User: My target is a PilZ domain-containing protein from Sphingomonadales, and my binder is an antibody Fv.

Target: MTSSTETTSRYQIVAQEDRCAPRASVAIPATLRPSGSSGFSVVVTDLSLAGFACQAVTGIKPGMLCWLTLPGLSGLQAEVVWNNGSMVGCAFARLLNQAVLDLVVSRYRMPQPPMG

Starting design: VH: QVQLQQSDAELVKPGASVKISCKASGYNFADYLMHWAKQKPEQGLEWIGYIDPDDGTTKYNEKFKGKATLTADKSSSTAYMQLNSLTSEDSAVYFCKRGDLDHWGQGTTLTVSS VL: DIQMTQSPASLSVSVGETVTITCRASENIDDELAWYQQKQGKSPQLLVYAADVLADGVPSRFSGSGSGTQYSLKINSLQSEDFGSYYCQHLDEYPFTFGGGTRLEIK

Structure prediction before any mutation:
């Protein structure tokens, strides 16, 4: 038996996010800056206390550190957890404050169909 | 488990070249960048550069351009660093490390005898 | 290039004492700083990333702090296994330079 798994690192935060913390469907214009690179304009489509998803940018790979700058906020450091070619999922180095999350989500929530 | 196994220590003459290997196991080699660093006791650690094993893209610290050449072989999950025109200033321990900060090779000691 | 100035270069301290190591960056690095521990003859191991986030498995007696250009690693209640060398590294823009290191010796 292996005594340790790849889930003992920062990846566990993102995996637990998928199971425990709700993710909001949003469309937040943001800047994603991979460590060592210039920032890229992206749109965050999923956001939770523990992480986010947005479109992939050039040169971003799992394990890299990155900064996410949301409108009106200081930059947030994160680790890239997965990249499926079109999107990346990242885990924040520190959980977001709930009030901050609520404010950002309320401003950028994706419209829901009325018949929903 | 992630492992990075580097080639054995080298003793070489000035002016020669050496190629240090770093064999990766326990993960998909092409998914992560591979970085290299140099360590001398008096001067500490220096970042040399990285290679993306997926497409061969490299980035070098300007200090090491012309000195170091990074390559990777996906079929053997092995990254390489070639050092050219060796002098005593190249004597050091060289590390490979995966591009997530967590995983380092064991180091390869290079001694350039003058 | 961003220069990292680490101090002190060496320390001799007793078990149970508190140690603080500092790194100063030549320009703002926005908390993009990692700390490593290196035991003699071994490769470096990550202690802290993002200036103050403790890596998995690292004892809580270690902590990182700082912002902008000034950063610190603190070791409370030093243990005998904490001797070795410590390095900071910025991860803001290439090249990812290291501090000069701190050798921590136990009296």
């Amino acid at each position: 038996m292996t005594s340790s798994t790849e889930t003992t690192s920062r990846y566990q935060i993102v995996a637990q996010e998928d199971r425990c913390a709700p993710r909001a469907s949003v469309a937040i214009p943001a800047t994603l800056r991979p460590s060592g690179s210039s920032g890229f304009s992206v749109v965050v489509t999923d956001l939770s206390l523990a992480g986010f998803a947005c479109q992939a940018v050039t040169g971003i790979k799992p394990g890299m550190l990155c900064w996410l700058t949301l409108p009106g906020l200081s930059g947030l450091q994160a680790e890239v957890v997965w990249n499926n070619g079109s999107m990346v999922g990242c885990a924040f180095a520190r959980l977001l404050n709930q009030a901050v999350l609520d404010l950002v989500v309320s401003r950028y929530r994706m419209p829901q169909p009325p018949m929903g | 488990q992630v492992q990075l196994q580097q080639s054995d220590a080298e003793l070489v003459k000035p002016g020669a070249s050496v190629k240090i290997s770093c064999k990766a196991s326990g993960y998909n080699f092409a998914d992560y960048l591979m970085h290299w660093a140099k360590q001398k006791p008096e001067q500490g650690l220096e970042w040399i550069g990285y290679i993306d094993p997926d497409d061969g893209t490299t980035k070098y610290n300007e200090k090491f351009k012309g000195k170091a050449t990074l390559t990777a072989d996906k079929s053997s999950s092995t990254a390489y660093m070639q050092l050219n025109s060796l002098t005593s200033e190249d004597s050091a321990v060289y590390f490979c490390k995966r591009g997530d900060l967590d995983h380092w090779g064991q180091g390869t000691t290079l001694t350039v005898s003058s | 290039d961003i220069q990292m100035t680490q101090s002190p270069a060496s320390l001799s301290v007793s078990v149970g004492e508190t140690v603080t190591i500092t790194c100063r960056a030549s320009e703002n690095i926005d908390d993009e700083l990692a700390w490593y521990q290196q035991k003699q003859g071994k490769s470096p191991q990550l202690l802290v990333y993002a200036a103050d986030v403790l890596a998995d498995g690292v004892p809580s007696r270690f902590s990182g702090s700082g912002s902008g250009t000034q950063y610190s690693l603190k070791i409370n209640s030093l243990q005998s296994e904490d001797f070795g060398s410590y390095y900071c590294q910025h991860l803001d823009e290439y090249p990812f330079t290291f501090g000069g290191g701190t050798r921590l010796e136990i009296k």

How does the Fv sit?

Model: The structures and binding outcomes here are all model predictions, not laboratory measurements. Numbering runs sequentially along each chain, without an antibody scheme. The heavy-chain loops cover the target's Lys61 to Leu65 stretch. The light chain meets target Arg33, Ser35, Gly36 and Trp67, and also reaches Arg10, Gln77 and Arg94. This design is our template until a candidate improves on it.

User: Heavy-chain Gly99 grazes target Gly63 and Met64, and light-chain Phe96 rests on target Ser35 and Gly36. Would changing Gly99 to Val and Phe96 to His help or hurt?

Model: Hurt, and badly, by prediction. No reliable pose emerges. Valine may crowd the loop, or the polar histidine may pack poorly.

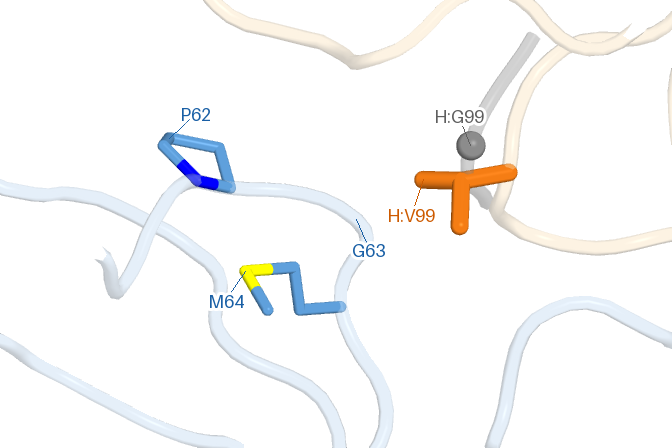
Heavy-chain Gly99 to Val, with the old side chain gray, the new one orange, and target Pro62, Gly63 and Met64 blue. Dashes in these pictures mark polar contacts in a single prediction; the text counts only contacts that most of the models share.

User: Heavy-chain Asp31 skims target Lys61 and Pro62. Does Asp31 to Trp, with light-chain Phe96 to Tyr over target Ser35 and Gly36, give a stronger binder?

Model: No, it is predicted to be far weaker, with no dependable placement. Both changes add bulk, and either could be responsible.

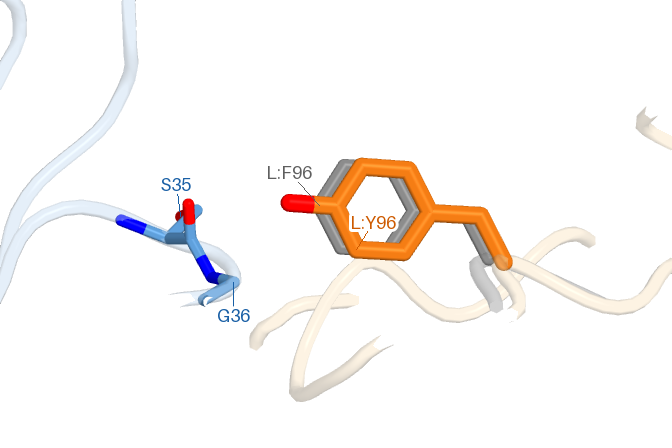
Light-chain Phe96 to Tyr, overlaid on the template's pose, by target Ser35 and Gly36.

User: Heavy-chain Ala30 hydrogen-bonds through its backbone to target Lys61. Sort Ala30 to Thr: stronger, weaker or no change?

Model: No change is predicted. Threonine keeps that bond, which presumably depends little on the side chain.

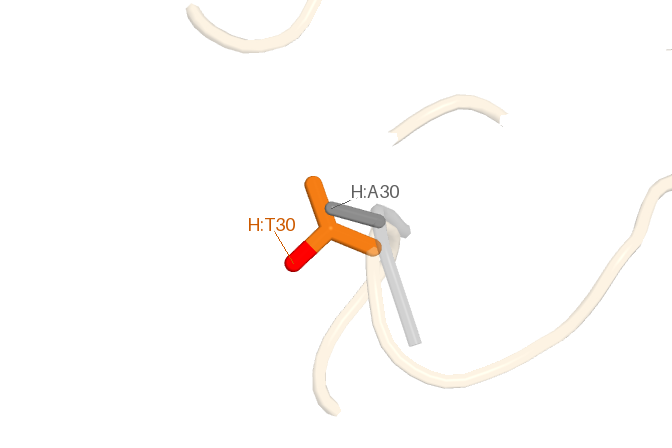
Heavy-chain Ala30 to Thr, with no target residue near enough to draw.

User: Heavy-chain Asp52 forms a salt bridge with target Lys61. Light-chain Tyr49 hydrogen-bonds to target Arg10 and lies against it and Leu65. What would you anticipate from Asp52 to Glu plus Tyr49 to His?

Model: A steep predicted decline, leaving the pose uncertain. Glutamate's extra length may misplace the charge, or histidine may cover too little surface.

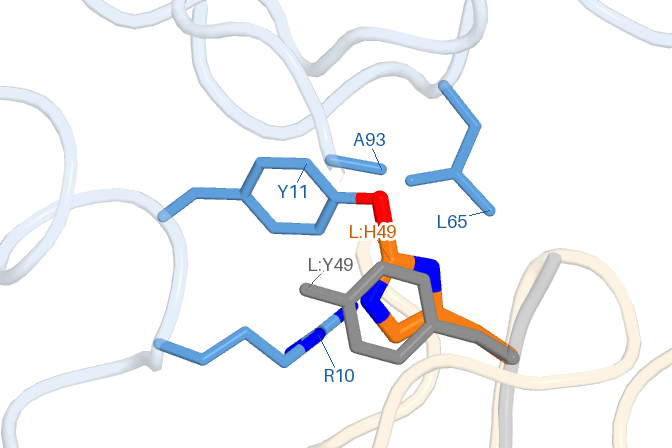
Light-chain Tyr49 to His near target Arg10, Tyr11, Leu65 and Ala93.

User: Light-chain Asp92 makes a salt bridge to target Arg33 and backbone hydrogen bonds to Arg33 and Gly36. Would Asp92 to Arg help or hurt?

Model: Help, the model predicts, so this becomes the template. The backbone bonds survive, but two positive charges now sit close together, and light-chain Tyr49 loses its hydrogen bond to target Arg10. These contacts don't explain the gain.

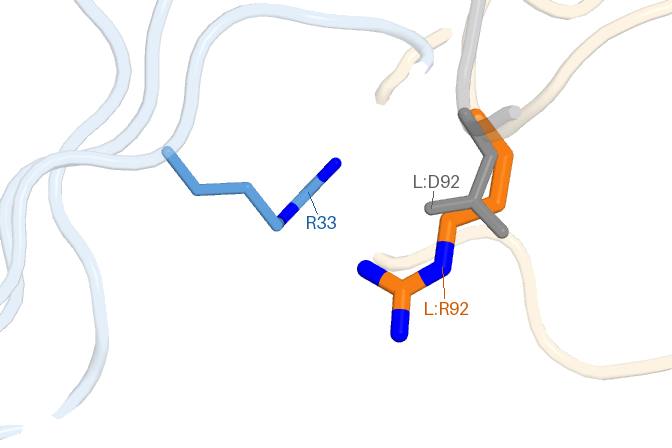
Light-chain Asp92 to Arg beside target Arg33.

User: Heavy-chain Asp52 pairs with target Lys61, while light-chain Leu91 only brushes target Ser35, Gly36 and Leu65. Is the candidate with Asp52 to Asn and Leu91 to Met stronger?

Model: No, its predicted binding is much weaker, and it has no trustworthy pose. Losing the salt bridge is a plausible cause, though methionine may contribute.

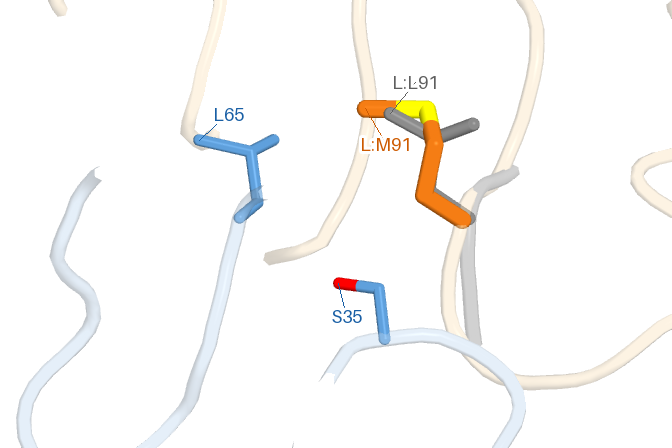
Light-chain Leu91 to Met, overlaid on the template's pose, near target Ser35 and Leu65.

User: Heavy-chain Tyr32 lies against target Pro62 and Gly63. Where does Tyr32 to Ser fall: stronger, weaker or unchanged?

Model: Far weaker, as modelled, with no convincing pose. An aromatic ring offers a broad face to proline and glycine, which little serine probably cannot replace.

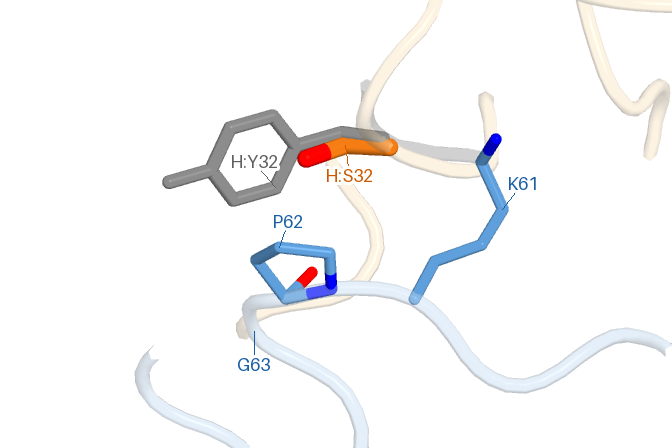
Heavy-chain Tyr32 to Ser, overlaid on the template's pose, by target Lys61, Pro62 and Gly63.

User: Heavy-chain Gly99 makes only glancing contact with target Pro62, Gly63 and Met64. What would you expect from Gly99 to Ser alone?

Model: A large predicted decline, and the model cannot place the Fv reliably. Even a small side chain is costly, suggesting tight space or a backbone shape that needs glycine.

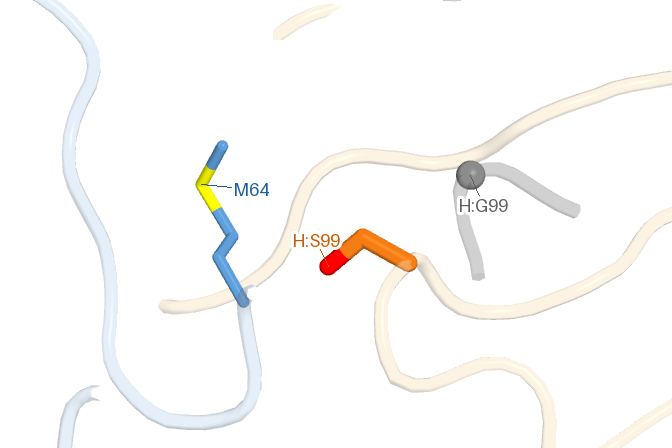
Heavy-chain Gly99 to Ser near target Met64.

User: Heavy-chain Asp100 rests on target Gly63. Does Asp100 to Gln help or hurt?

Model: It is predicted to help, and joins the template. Gln100 packs against target Met64, hydrogen-bonds to the Leu65 backbone, and makes a backbone-to-backbone bond with Gly63. The gain probably reflects closer seating of the loop, which need not be unique to glutamine.

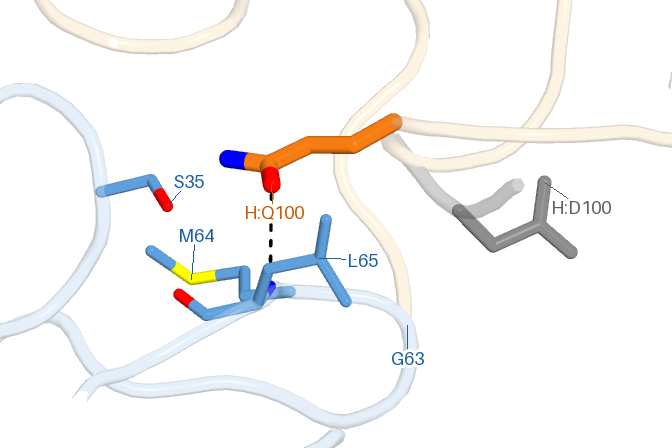
Heavy-chain Asp100 to Gln among target Ser35, Gly63, Met64 and Leu65.

User: Heavy-chain Gln100 now holds target Gly63 to Leu65, while heavy-chain Asp102 has no lasting target contact. Do Gln100 to Glu and Asp102 to Thr strengthen binding?

Model: No, predicted binding is about the same, so the template stays. The pose moves, and the similarly shaped glutamate keeps glutamine's contacts while adding a hydrogen bond to target Ser35. Thr102 stays unengaged.

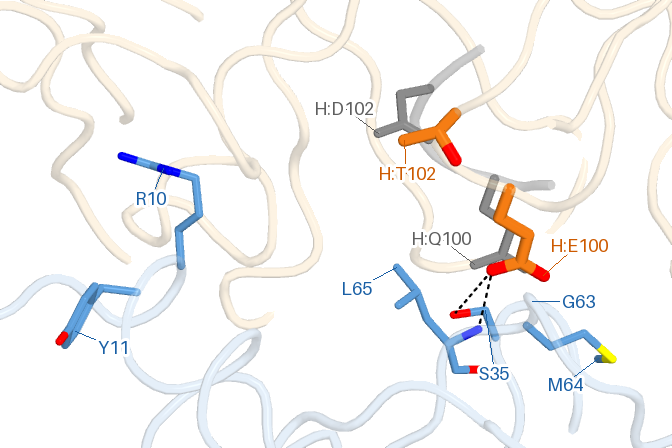
Heavy-chain Gln100 to Glu and Asp102 to Thr, with target Arg10, Tyr11, Ser35 and Gly63 to Leu65.

User: At that same Gly63 to Leu65 stretch of the target, sort heavy-chain Gln100 to Arg: stronger, weaker or no change?

Model: Much weaker in the prediction, without a credible pose. Arginine may be too long, and it cannot accept a hydrogen bond from the target's backbone through its side chain.

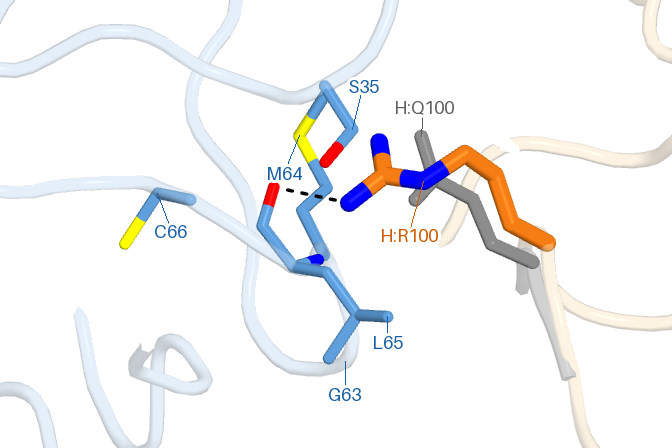
Heavy-chain Gln100 to Arg by target Ser35 and Gly63 to Cys66.

User: Heavy-chain Gly99 grazes target Gly63, next to Gln100 and its bonds to the target backbone. What do you anticipate from Gly99 to Asn with Gln100 to Asp?

Model: A sharp predicted decline. Asn99 hydrogen-bonds to the target's Pro62 backbone, but the pose shifts, Asp100 merely rests on target Gly63, and light-chain Val53 leaves target Arg94. Losing glycine is a likely factor, though the two changes aren't separated here.

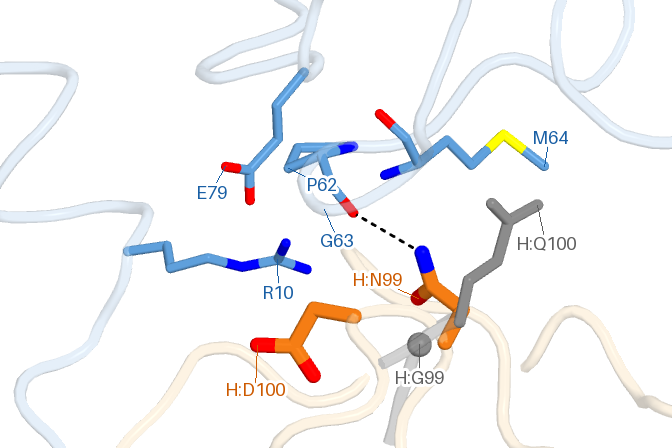
Heavy-chain Gly99 to Asn and Gln100 to Asp, with the template overlaid on the new pose, near target Arg10, Pro62 to Met64 and Glu79.

User: Light-chain Asp31 has a backbone hydrogen bond with target Gln77, and light-chain Leu91 skims target Ser35, Gly36 and Leu65. Would Asp31 to Glu with Leu91 to Tyr help or hurt?

Model: Help, by prediction, and both enter the template. Glu31 keeps its bond and gains a salt bridge to target Arg94. Tyr91 packs against target Leu65 and hydrogen-bonds to Gln77, while heavy-chain Gln100 also settles against Leu65. Longer reach and better filling plausibly contribute, but neither change can be credited alone.

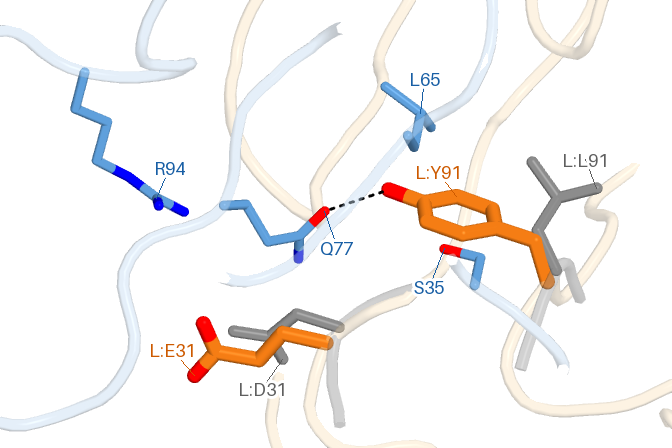
Light-chain Leu91 to Tyr and Asp31 to Glu, with target Ser35, Leu65, Gln77 and Arg94.

User: Light-chain Tyr49, in the framework, now lies on target Leu65 and Ala93. Is Tyr49 to Lys a stronger binder?

Model: No, it is predicted to be weaker. Lysine only brushes target Glu79, the pose moves, and heavy-chain Gln100 loses its packing against target Met64. This nonpolar patch seems to prefer a ring to a flexible, charged chain.

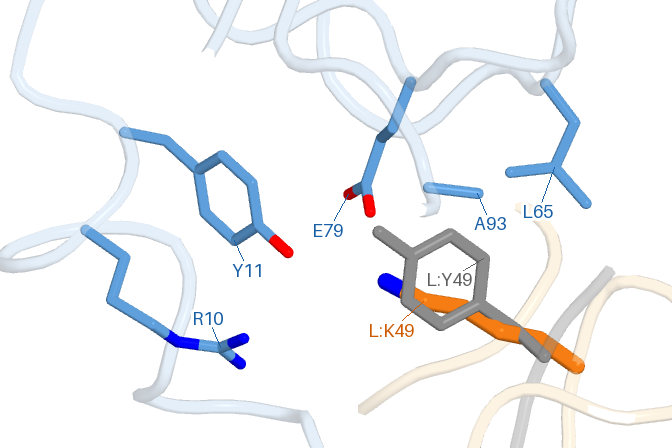
Light-chain Tyr49 to Lys near target Arg10, Tyr11, Leu65, Glu79 and Ala93.

User: Heavy-chain Asp102 has no persistent contact with the target. Is Asp102 to Thr alone stronger, weaker or unchanged?

Model: Unchanged, as computed. Threonine finds no steady partner either, so the position probably contributes little.

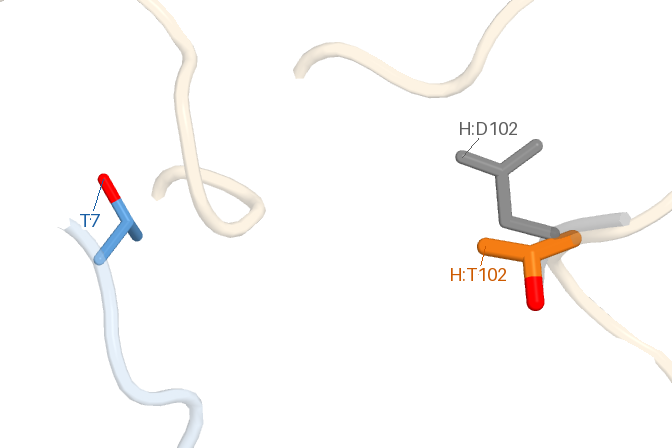
Heavy-chain Asp102 to Thr near target Thr7.

User: Heavy-chain Asp31 lightly touches target Lys61 and Pro62. What would you expect from Asp31 to Glu?

Model: Essentially no predicted change. Glu31 makes a backbone hydrogen bond to target Lys61, but its longer side chain apparently adds little.

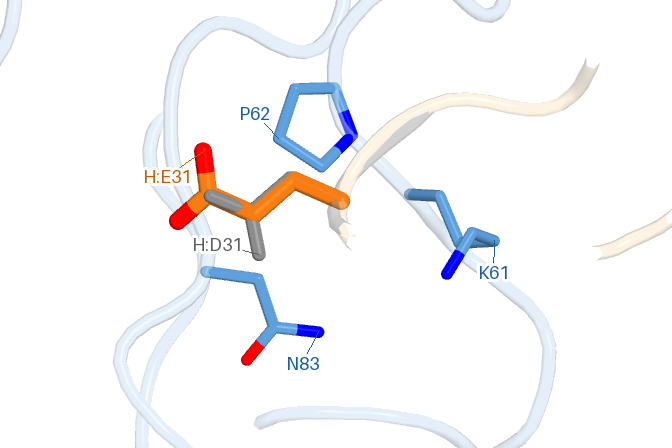
Heavy-chain Asp31 to Glu near target Lys61, Pro62 and Asn83.

User: Heavy-chain Leu33 lies against target Lys61. Would Leu33 to Phe help or hurt?

Model: Neither, really, in the prediction. The ring touches target Met64 as well as Lys61, but the pose shifts, perhaps offsetting the added contact.

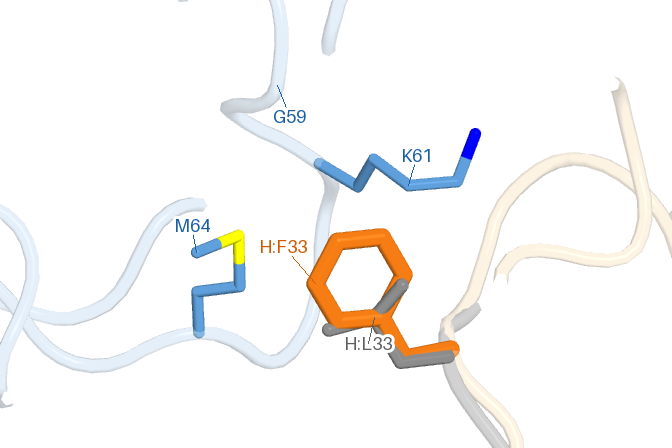
Heavy-chain Leu33 to Phe by target Gly59, Lys61 and Met64.

User: Heavy-chain Gln100 bonds to the backbone of target Gly63 and Leu65 and packs against Met64 and Leu65. Is Gln100 to Asp alone stronger?

Model: No, it is predicted to bind about as well, and glutamine stays. Aspartate now makes the same contacts, which it did not earlier. The intervening light-chain changes may help seat this loop.

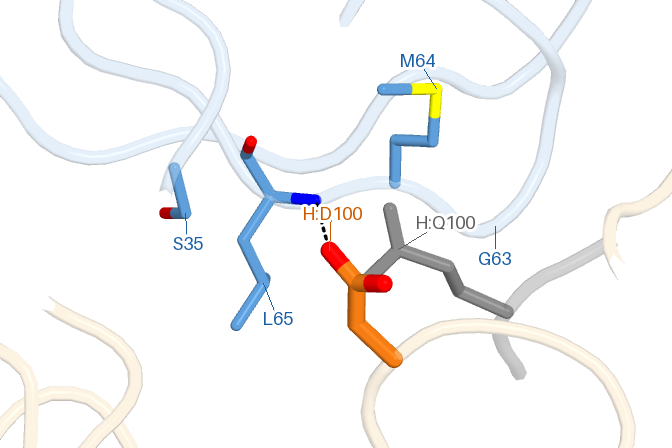
Heavy-chain Gln100 to Asp among target Ser35, Gly63, Met64 and Leu65.

User: Which design comes out best?

Model: The one carrying heavy-chain Asp100 to Gln and light-chain Asp31 to Glu, Leu91 to Tyr and Asp92 to Arg. It is predicted to bind far better than the start, with a confidently modelled interface.

Final design: VH: QVQLQQSDAELVKPGASVKISCKASGYNFADYLMHWAKQKPEQGLEWIGYIDPDDGTTKYNEKFKGKATLTADKSSSTAYMQLNSLTSEDSAVYFCKRGQLDHWGQGTTLTVSS VL: DIQMTQSPASLSVSVGETVTITCRASENIDEELAWYQQKQGKSPQLLVYAADVLADGVPSRFSGSGSGTQYSLKINSLQSEDFGSYYCQHYREYPFTFGGGTRLEIK

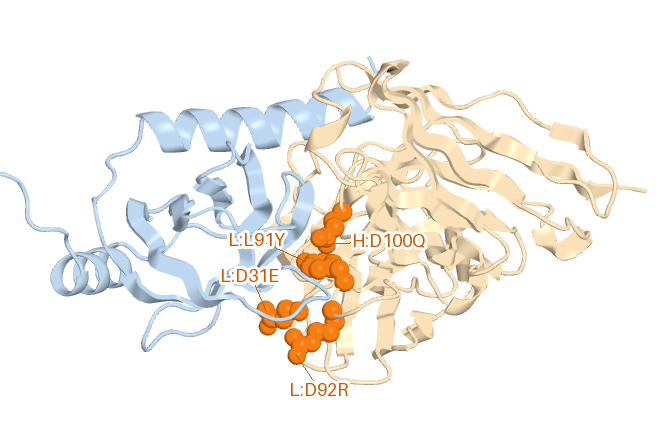
The final complex, with the target pale blue, the binder pale orange and the changed side chains as orange spheres.

User: What does this target want from a binder?

Model: Along the target's Lys61 to Leu65 stretch, the predictions favor an aromatic ring at heavy-chain 32, glycine at 99, and a hydrogen-bond acceptor at 100: glutamine, glutamate or, in the final setting, aspartate. Heavy-chain Asp52 opposite target Lys61 and light-chain Phe96 over target Ser35 look worth keeping, though each is only altered alongside another change.

In the light chain, they favor Tyr49 against target Leu65, and the pairing of Tyr91, also on Leu65, with Glu31 reaching target Arg94. Arg92 is favored for unclear reasons. Light-chain Glu32 and Asp52 supply untested salt bridges to target Arg33 and Arg94, respectively.

Heavy-chain 30, 31, 33 and 102 tolerate modest changes without predicted gain. The predictions argue against any side chain at heavy-chain 99, serine at heavy-chain 32, arginine at heavy-chain 100 and lysine at light-chain 49.